Scientist: A glutamate stands out at this site, its charge sitting one helical turn from a phenylalanine. The target is a Streptomyces protein of the 4'-phosphopantetheinyl transferase family, and the binder is a nanobody.

The target sequence is: MGIDAEESAPLPEGVLDLVALPPERDLVERLGAQSDAVAWDRLLFSCKEAVYKVWFPLAQRMLGFDGARIDIDSRGFFSAWFLVPPPRAAGAPVPRLTGRWLHRDGLILTAIALPLSVSGSPVRATHTRAPSRALLGTEKR

The starting nanobody is: EVQLVESGGGLVQAGGSLRLSCVASGILSGYNYMAWYRQPPGNERDWVATIVNDRIKFADSVKGRFTVSRDNAKNTLYLQMNSLEPEDTATYYCWDWKRDIWGQGTLVTVSS

In silico complex, binder last:
Amino acid sequence: MGIDAEESAPLPEGVLDLVALPPERDLVERLGAQSDAVAWDRLLFSCKEAVYKVWFPLAQRMLGFDGARIDIDSRGFFSAWFLVPPPRAAGAPVPRLTGRWLHRDGLILTAIALPLSVSGSPVRATHTRAPSRALLGTEKR
Amino acid sequence: EVQLVESGGGLVQAGGSLRLSCVASGILSGYNYMAWYRQPPGNERDWVATIVNDRIKFADSVKGRFTVSRDNAKNTLYLQMNSLEPEDTATYYCWDWKRDIWGQGTLVTVSS
Repeated sequence: MGIDAEESAPLPEGVLDLVALPPERDLVERLGAQSDAVAWDRLLFSCKEAVYKVWFPLAQRMLGFDGARIDIDSRGFFSAWFLVPPPRAAGAPVPRLTGRWLHRDGLILTAIALPLSVSGSPVRATHTRAPSRALLGTEKR
Repeated sequence: EVQLVESGGGLVQAGGSLRLSCVASGILSGYNYMAWYRQPPGNERDWVATIVNDRIKFADSVKGRFTVSRDNAKNTLYLQMNSLEPEDTATYYCWDWKRDIWGQGTLVTVSS
């Protein structure tokens, strides 16, 4: 399970350009045109953080912000498609994640639950904290 | 409790350089989600630079003159400011925008 929490405030200038794929920028713009009650750019960032928190325990390597494409609906659901070789859970590839989002009382929350494995055993989403240097994206030096 | 403290401000002639530091006073690993803003006297805060992991984006007004670097061993984020102009006169702030922690600012004055 991957969880992220953010204050419901717009991303700082320049952040969206660094974290969003072109279709995700279009998504944020469309959602913003329908409603300004949610910081949709911050929600996109939060979705990517939640995806990374599922990714890292399974893959044990970096995932860039361009490594997954996020889609968000206005009804509290989002999906993520890996654009790199997907992680594996219980021996099976996981090419897509689905999650829920919530905006309430100045907070944005995102959550992803892993699907059950093909063997019928629950796939355990760990609460393992991602290392501070292994967040979505690589550092340029 | 984490606090950010900027330093390195001062008076400099146009064309000069300064390096600003942003130091965390608690446990803060990385400097992965940071920004630099500045507030000219009597004006609102203006964006200067944004850091997301290893990617950095600059405001057009400072692009090519300012750079950002980190020293993780010293838990310090740097803003190197070159070819300073009087319009760069401002109080400079670092901001951890994931945690919503602002520094108190350091004043830079560029004289003509």

Colleague: Those target residues are Glu49 and Phe45. Numbering runs sequentially along each chain, with no antibody scheme. All structures and binding effects here come from computation rather than measurement.

Scientist: The starting design is our reference. What happens with K57I, in the binder's CDR2?

Colleague: Predicted affinity is much lower. Lys57 lies against the target's Gly14 and forms a salt bridge with its Asp17. Isoleucine keeps the Gly14 contact and reaches target Leu18, but cannot pair with a charge, and binder Thr50 also loses contact with target Val15. The missing salt bridge is the likeliest cause, and Lys57 stays.

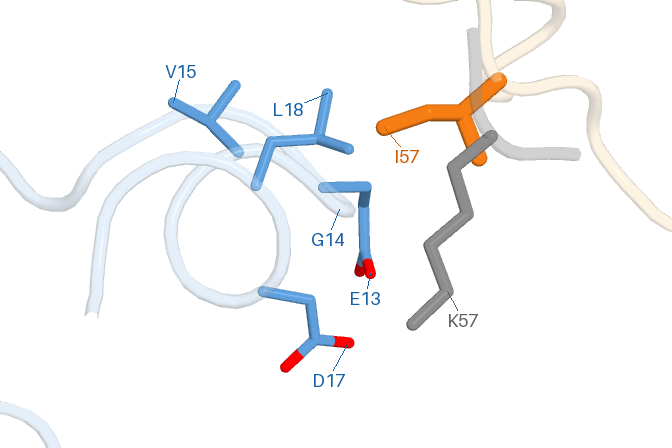
K57I near target Gly14, Asp17 and Leu18, with the old side chain gray, the new one orange and target residues blue. Dashes in these pictures mark polar contacts in a single prediction; the text follows the consensus of the predictions, so the two can differ.

Scientist: How about Y33W/T50N/D100S, one mutation in each CDR?

Colleague: That is a far poorer predicted binder, so none is kept. Tryptophan still rests on the target's Phe45 and Glu49 but lacks Tyr33's hydrogen bond to that glutamate. Asn50 preserves threonine's contacts with target Glu13 and Val15, and Ser100 gains a hydrogen bond to target Glu7. The pose shifts, perhaps to fit the larger ring, but no single mutation can be blamed.

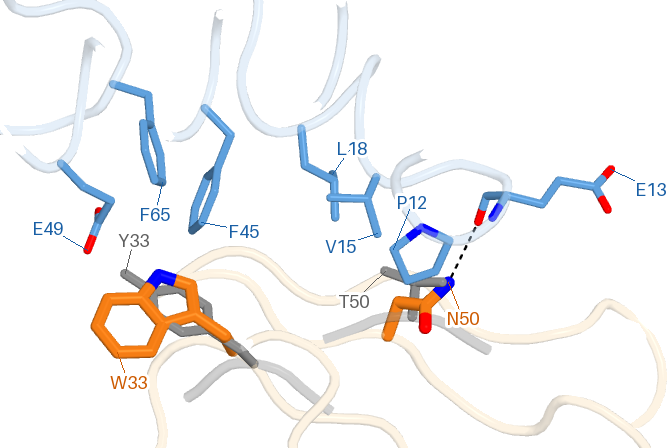
Y33W/T50N with target Glu13, Val15, Phe45 and Glu49.

Scientist: What does Y33Q/I56V/D100M do?

Colleague: It is predicted to be neutral, and the reference stands. Gln33 touches target Phe45 but not Glu49, Val56 reaches target Thr138, and Met100 lies against target Glu7 without aspartate's charge. Elsewhere, binder Asn53 meets target Phe65, while binder Lys98 leaves Phe45. Gains and losses may cancel.

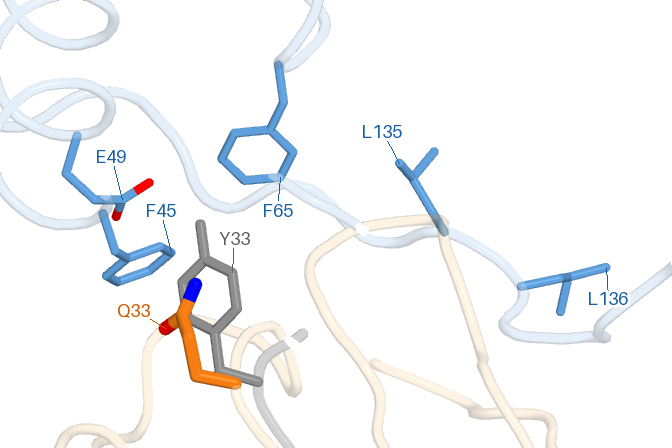
Y33Q beside target Phe45, Glu49 and Phe65.

Scientist: And D100N alone, in CDR3?

Colleague: Predicted affinity is higher. Asp100 holds a negative charge close to the target's Glu7. Asparagine is about the same size but uncharged, so it keeps the contact and can donate a hydrogen bond to that glutamate. The pose also shifts, bringing binder Asn32 onto target Ala134. Trading repulsion for a hydrogen bond plausibly explains the gain. Serine and methionine also remove the charge, but their companion mutations may mask any benefit. D100N joins the reference.

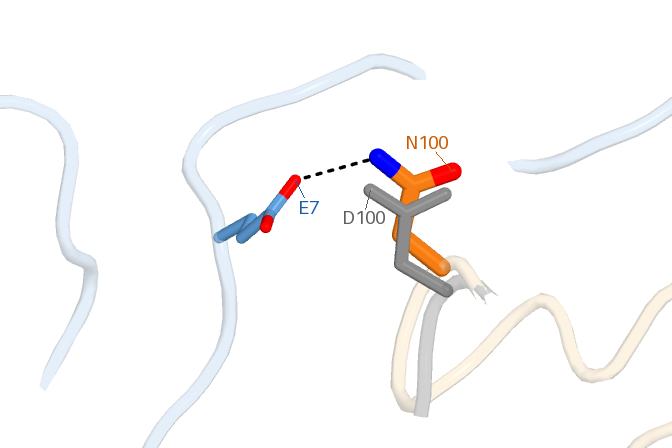
D100N next to target Glu7.

Scientist: What comes of reversing a CDR2 charge with R55E?

Colleague: Predicted affinity is about the same. Arg55 leans on the target's Leu18 and hydrogen-bonds to its backbone. Glutamate loses the bond but keeps the packing, which suggests that neither the bond nor the positive charge contributes much here. The reference retains Arg55.

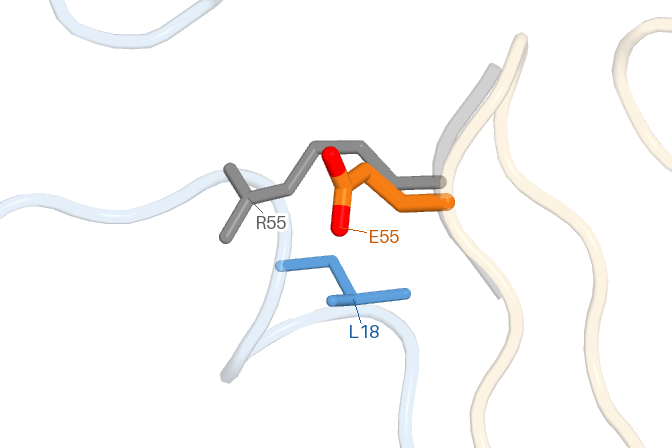
R55E alongside target Leu18.

Scientist: How does Y33H fare, in CDR1?

Colleague: This mutation is predicted to be neutral and is not adopted. Histidine stays on target Phe45 but gives up tyrosine's contacts with Glu49. As the pose moves, binder Asn53 meets target Phe65 and binder Asn32 leaves target Ala134. Together with the glutamine variant, this suggests that the hydrogen bond from position 33 is dispensable, so its loss alone is unlikely to explain the tryptophan trial.

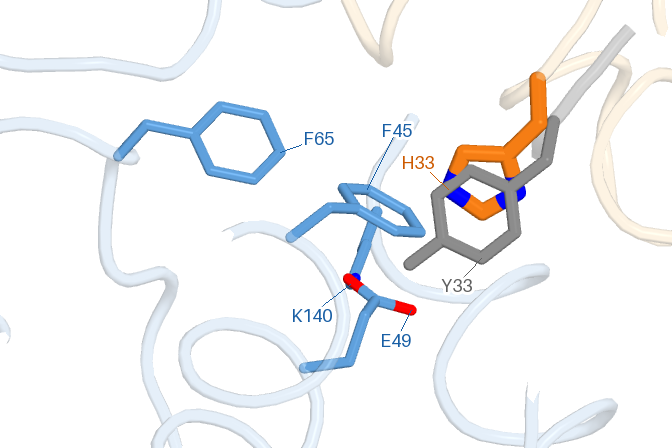
Y33H among target Phe45, Glu49 and Phe65.

Scientist: What about I56V by itself?

Colleague: It is neither a better nor a poorer predicted binder, so Ile56 remains. Neither side chain holds a consistent contact with the target here, which may be why removing a carbon matters little. Binder Lys57 adds packing against target Asp17, and binder Asn32 loses its hold on target Ala134.

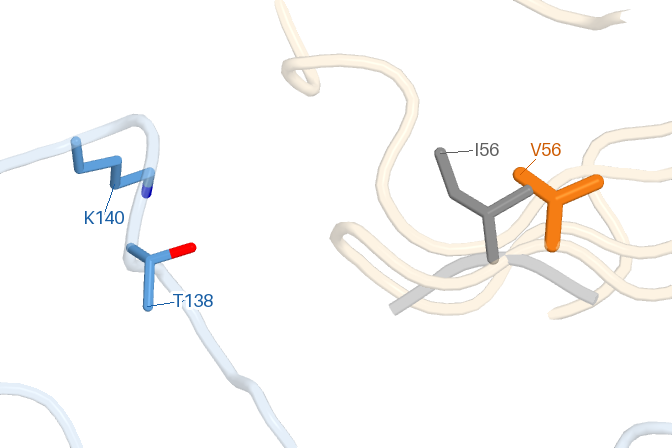
I56V shown with target Thr138 and Lys140.

Scientist: And N32L, in CDR1?

Colleague: Predicted affinity is essentially unchanged, and we keep Asn32. The asparagine touches target Ala134 and bonds to its backbone, whereas leucine settles against target Ser132. Binder Val52 also picks up target Val19. The Ala134 contact disappears in several neutral trials, so it probably adds little.

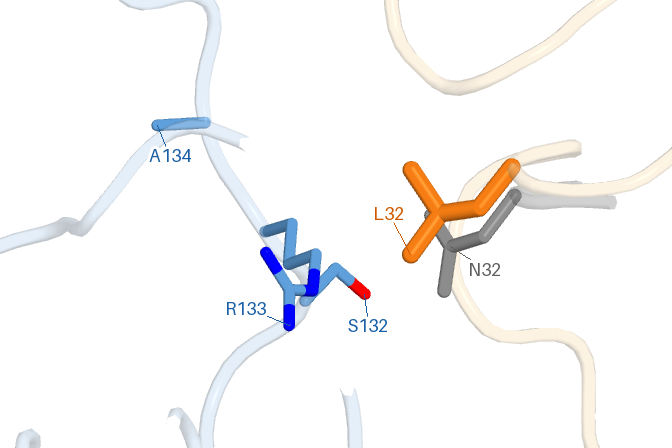
N32L near target Ser132, Arg133 and Ala134.

Scientist: What is the effect of N53R, in CDR2?

Colleague: It is predicted to be beneficial. Asn53 only grazes the target's Phe65 and Arg133. Arginine extends to form a salt bridge with target Glu49, lies against the target's Tyr52 and Phe65, and hydrogen-bonds to its Leu63 backbone. A long side chain with a positive tip seems well suited to an acid flanked by aromatic rings.

The pose adjusts too. Binder Trp47 gains target Gly14, binder Arg55 gains Phe65 and a salt bridge with target Asp66, and binder Asn32 releases target Ala134. The reference now carries N53R/D100N.

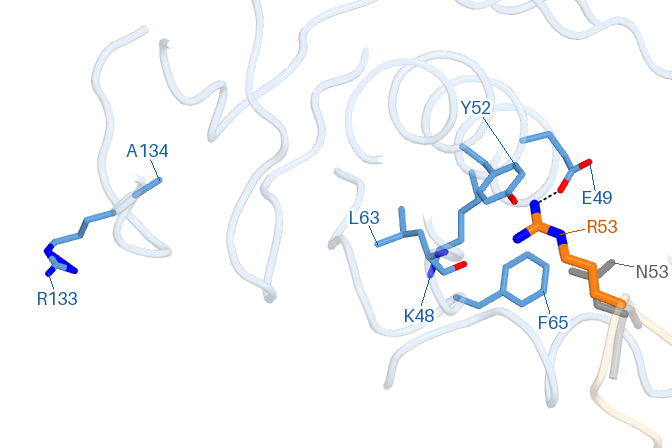
N53R with target Glu49, Tyr52, Leu63 and Phe65.

Scientist: How does V52L/R53E/W97I compare?

Colleague: Predicted affinity is far lower, and the reference holds. The nanobody cannot be placed reliably, so only the old contacts offer clues. Binder Val52 sits among target Val15, Leu18 and Phe65, while binder Trp97 covers target Pro12, Val15 and Phe45. Isoleucine offers less surface than tryptophan, and Glu53 would put an acid where arginine pairs with target Glu49. Any of these mutations could contribute.

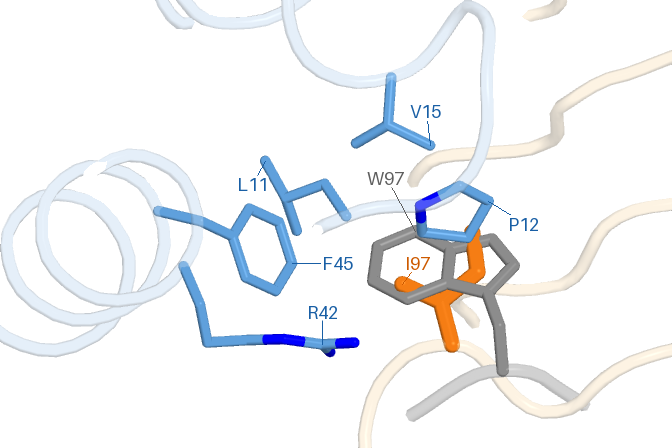
W97I with target Pro12, Val15, Arg42 and Phe45.

Scientist: What about W97Y/K98Y/R99H, all in CDR3?

Colleague: The combination is predicted to be strongly deleterious and is dropped. Tyr97 keeps the target's Pro12 and Val15, and its backbone still bonds to target Arg42, but it loses Phe45. Tyr98 touches that phenylalanine and the target's Asp4 and Glu6, yet replaces lysine's salt bridges to those acids with a hydrogen bond to Asp4. His99 just brushes target Glu7, where arginine has no lasting contact, and binder Arg55 leaves target Phe65. Lost charge pairing and the smaller ring at 97 are both plausible causes.

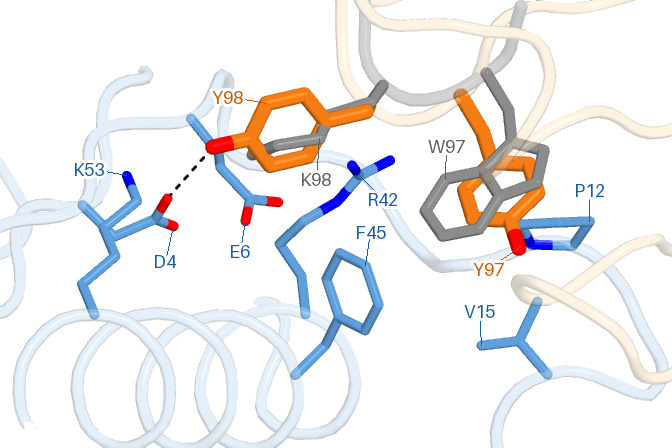
W97Y/K98Y near target Asp4, Glu6, Pro12, Val15 and Phe45.

Scientist: And Y33F/V52Y/I56P?

Colleague: This is a much poorer predicted binder, so nothing carries forward. Its placement is too uncertain to read new contacts. Phenylalanine lacks the hydroxyl that bonds to target Glu49, though earlier trials tolerate losing that bond. Tyrosine may crowd valine's space by target Val15, Leu18 and Phe65. Ile56 hardly meets Leu18, but proline could distort the CDR2 backbone.

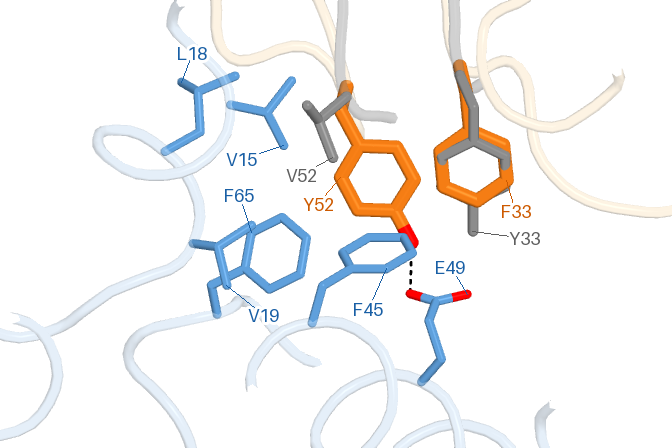
Y33F/V52Y with target Val15, Leu18, Phe45, Glu49 and Phe65.

Scientist: What happens with V52F/W97L/N100H?

Colleague: Predicted affinity is much lower, again without a dependable pose, and the reference is unchanged. Phenylalanine may be too bulky for the binder's position 52, leucine may cover less of the target's nonpolar surface than Trp97, and histidine may disturb the bond to target Glu7. Every trial that enlarges Val52 or replaces Trp97 fares badly, although none isolates either mutation.

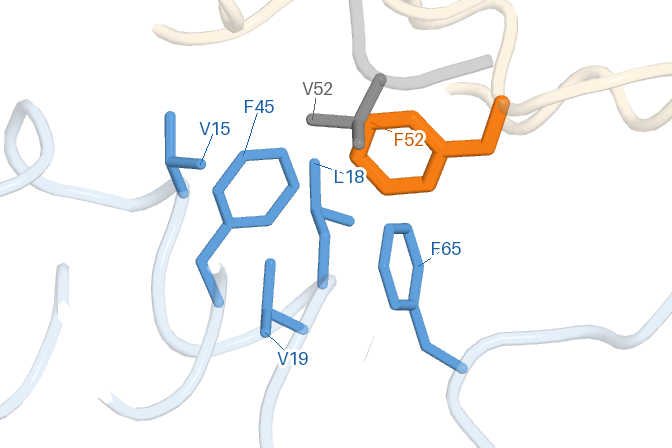
V52F among target Val15, Leu18, Val19 and Phe65.

Scientist: How about S29Y/T50S/R55L?

Colleague: That makes a better predicted binder, which becomes the reference. Leu55 keeps arginine's packing against target Leu18 and Phe65, while giving up the backbone hydrogen bond and the salt bridge to target Asp66. Ser50 retains the bond to the target's Glu13 backbone but leaves Val15. Position 29 has no stable contact before or after.

Elsewhere, binder Tyr37 bonds to target Glu13, and the binder's Val52 and Trp97 reach target Val19 and Leu11, respectively. Leucine may suit its nonpolar neighbors, and the smaller serine may let the surfaces settle together, but the credit belongs to the set.

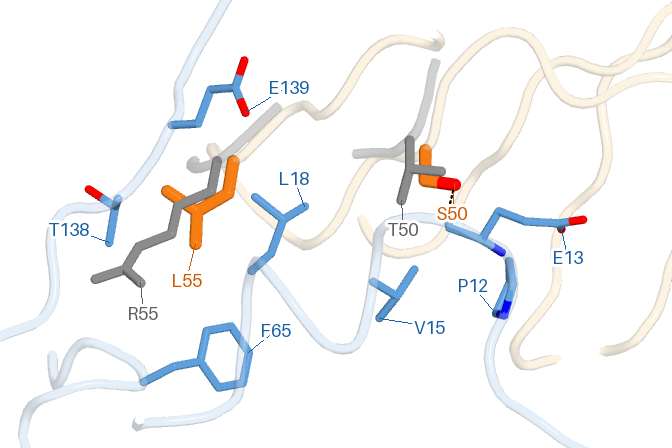
T50S/R55L beside target Glu13, Val15, Leu18 and Phe65.

Scientist: What does Y33D/L55I/F58G do?

Colleague: It is predicted to be highly deleterious and is not kept. Asp33 loses tyrosine's packing against target Phe45 and brings a negative charge close to target Glu49. Ile55 keeps leucine's partners. Position 58 has no regular target contact either way, though glycine could loosen the binder's backbone. Binder Lys98 gains a salt bridge with Glu49, while binder Val52 loses target Val19. Asp33 is a natural suspect, but it is not tested alone.

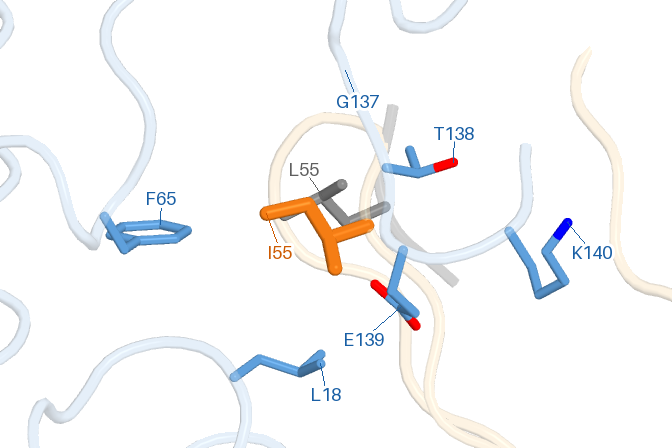
L55I next to target Leu18 and Phe65.

Scientist: Which design comes out best overall?

Colleague: The one carrying S29Y/T50S/N53R/R55L/D100N. Its predicted affinity is far higher than the starting design's, and its interface is modelled with confidence.

Its sequence is: EVQLVESGGGLVQAGGSLRLSCVASGILYGYNYMAWYRQPPGNERDWVASIVRDLIKFADSVKGRFTVSRDNAKNTLYLQMNSLEPEDTATYYCWDWKRNIWGQGTLVTVSS

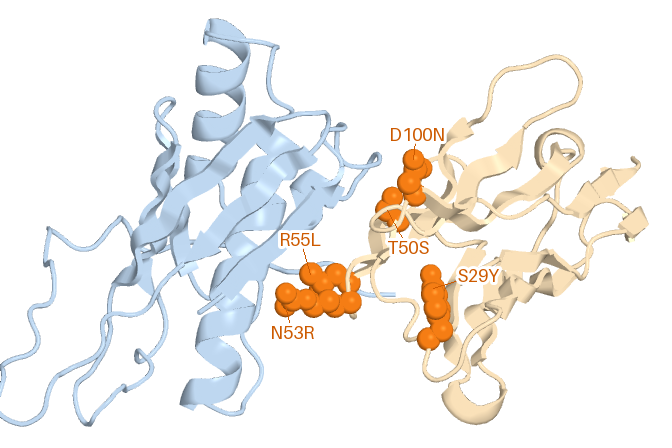
The whole final complex, with the target pale blue, the binder pale orange and side chains that differ from the start as orange spheres.

Scientist: So what does this target want from a binder?

Colleague: The predictions favor nonpolar packing bordered by partners for the target's acids. For packing, they favor a broad Trp97 across target Leu11, Pro12, Val15 and Phe45, a compact Val52 against target Val15, Val19 and Phe65, and Leu55 on target Leu18 and Phe65. A small, polar Ser50 bonds to the target's Glu13 backbone. These preferences all rest on combined mutations.

Single mutations give firmer support to Arg53 for target Glu49, Lys57 for target Asp17, and an uncharged hydrogen-bond donor, Asn100, for target Glu7. Lys98, facing target Asp4 and Glu6, fits the same pattern. Binder position 33 accepts tyrosine or histidine against target Phe45.

The predictions argue against placing acids beside the target's Glu7 or Glu49 and against removing the binder's lysine salt bridges. More tentatively, they disfavor enlarging its Val52 or shrinking its Trp97.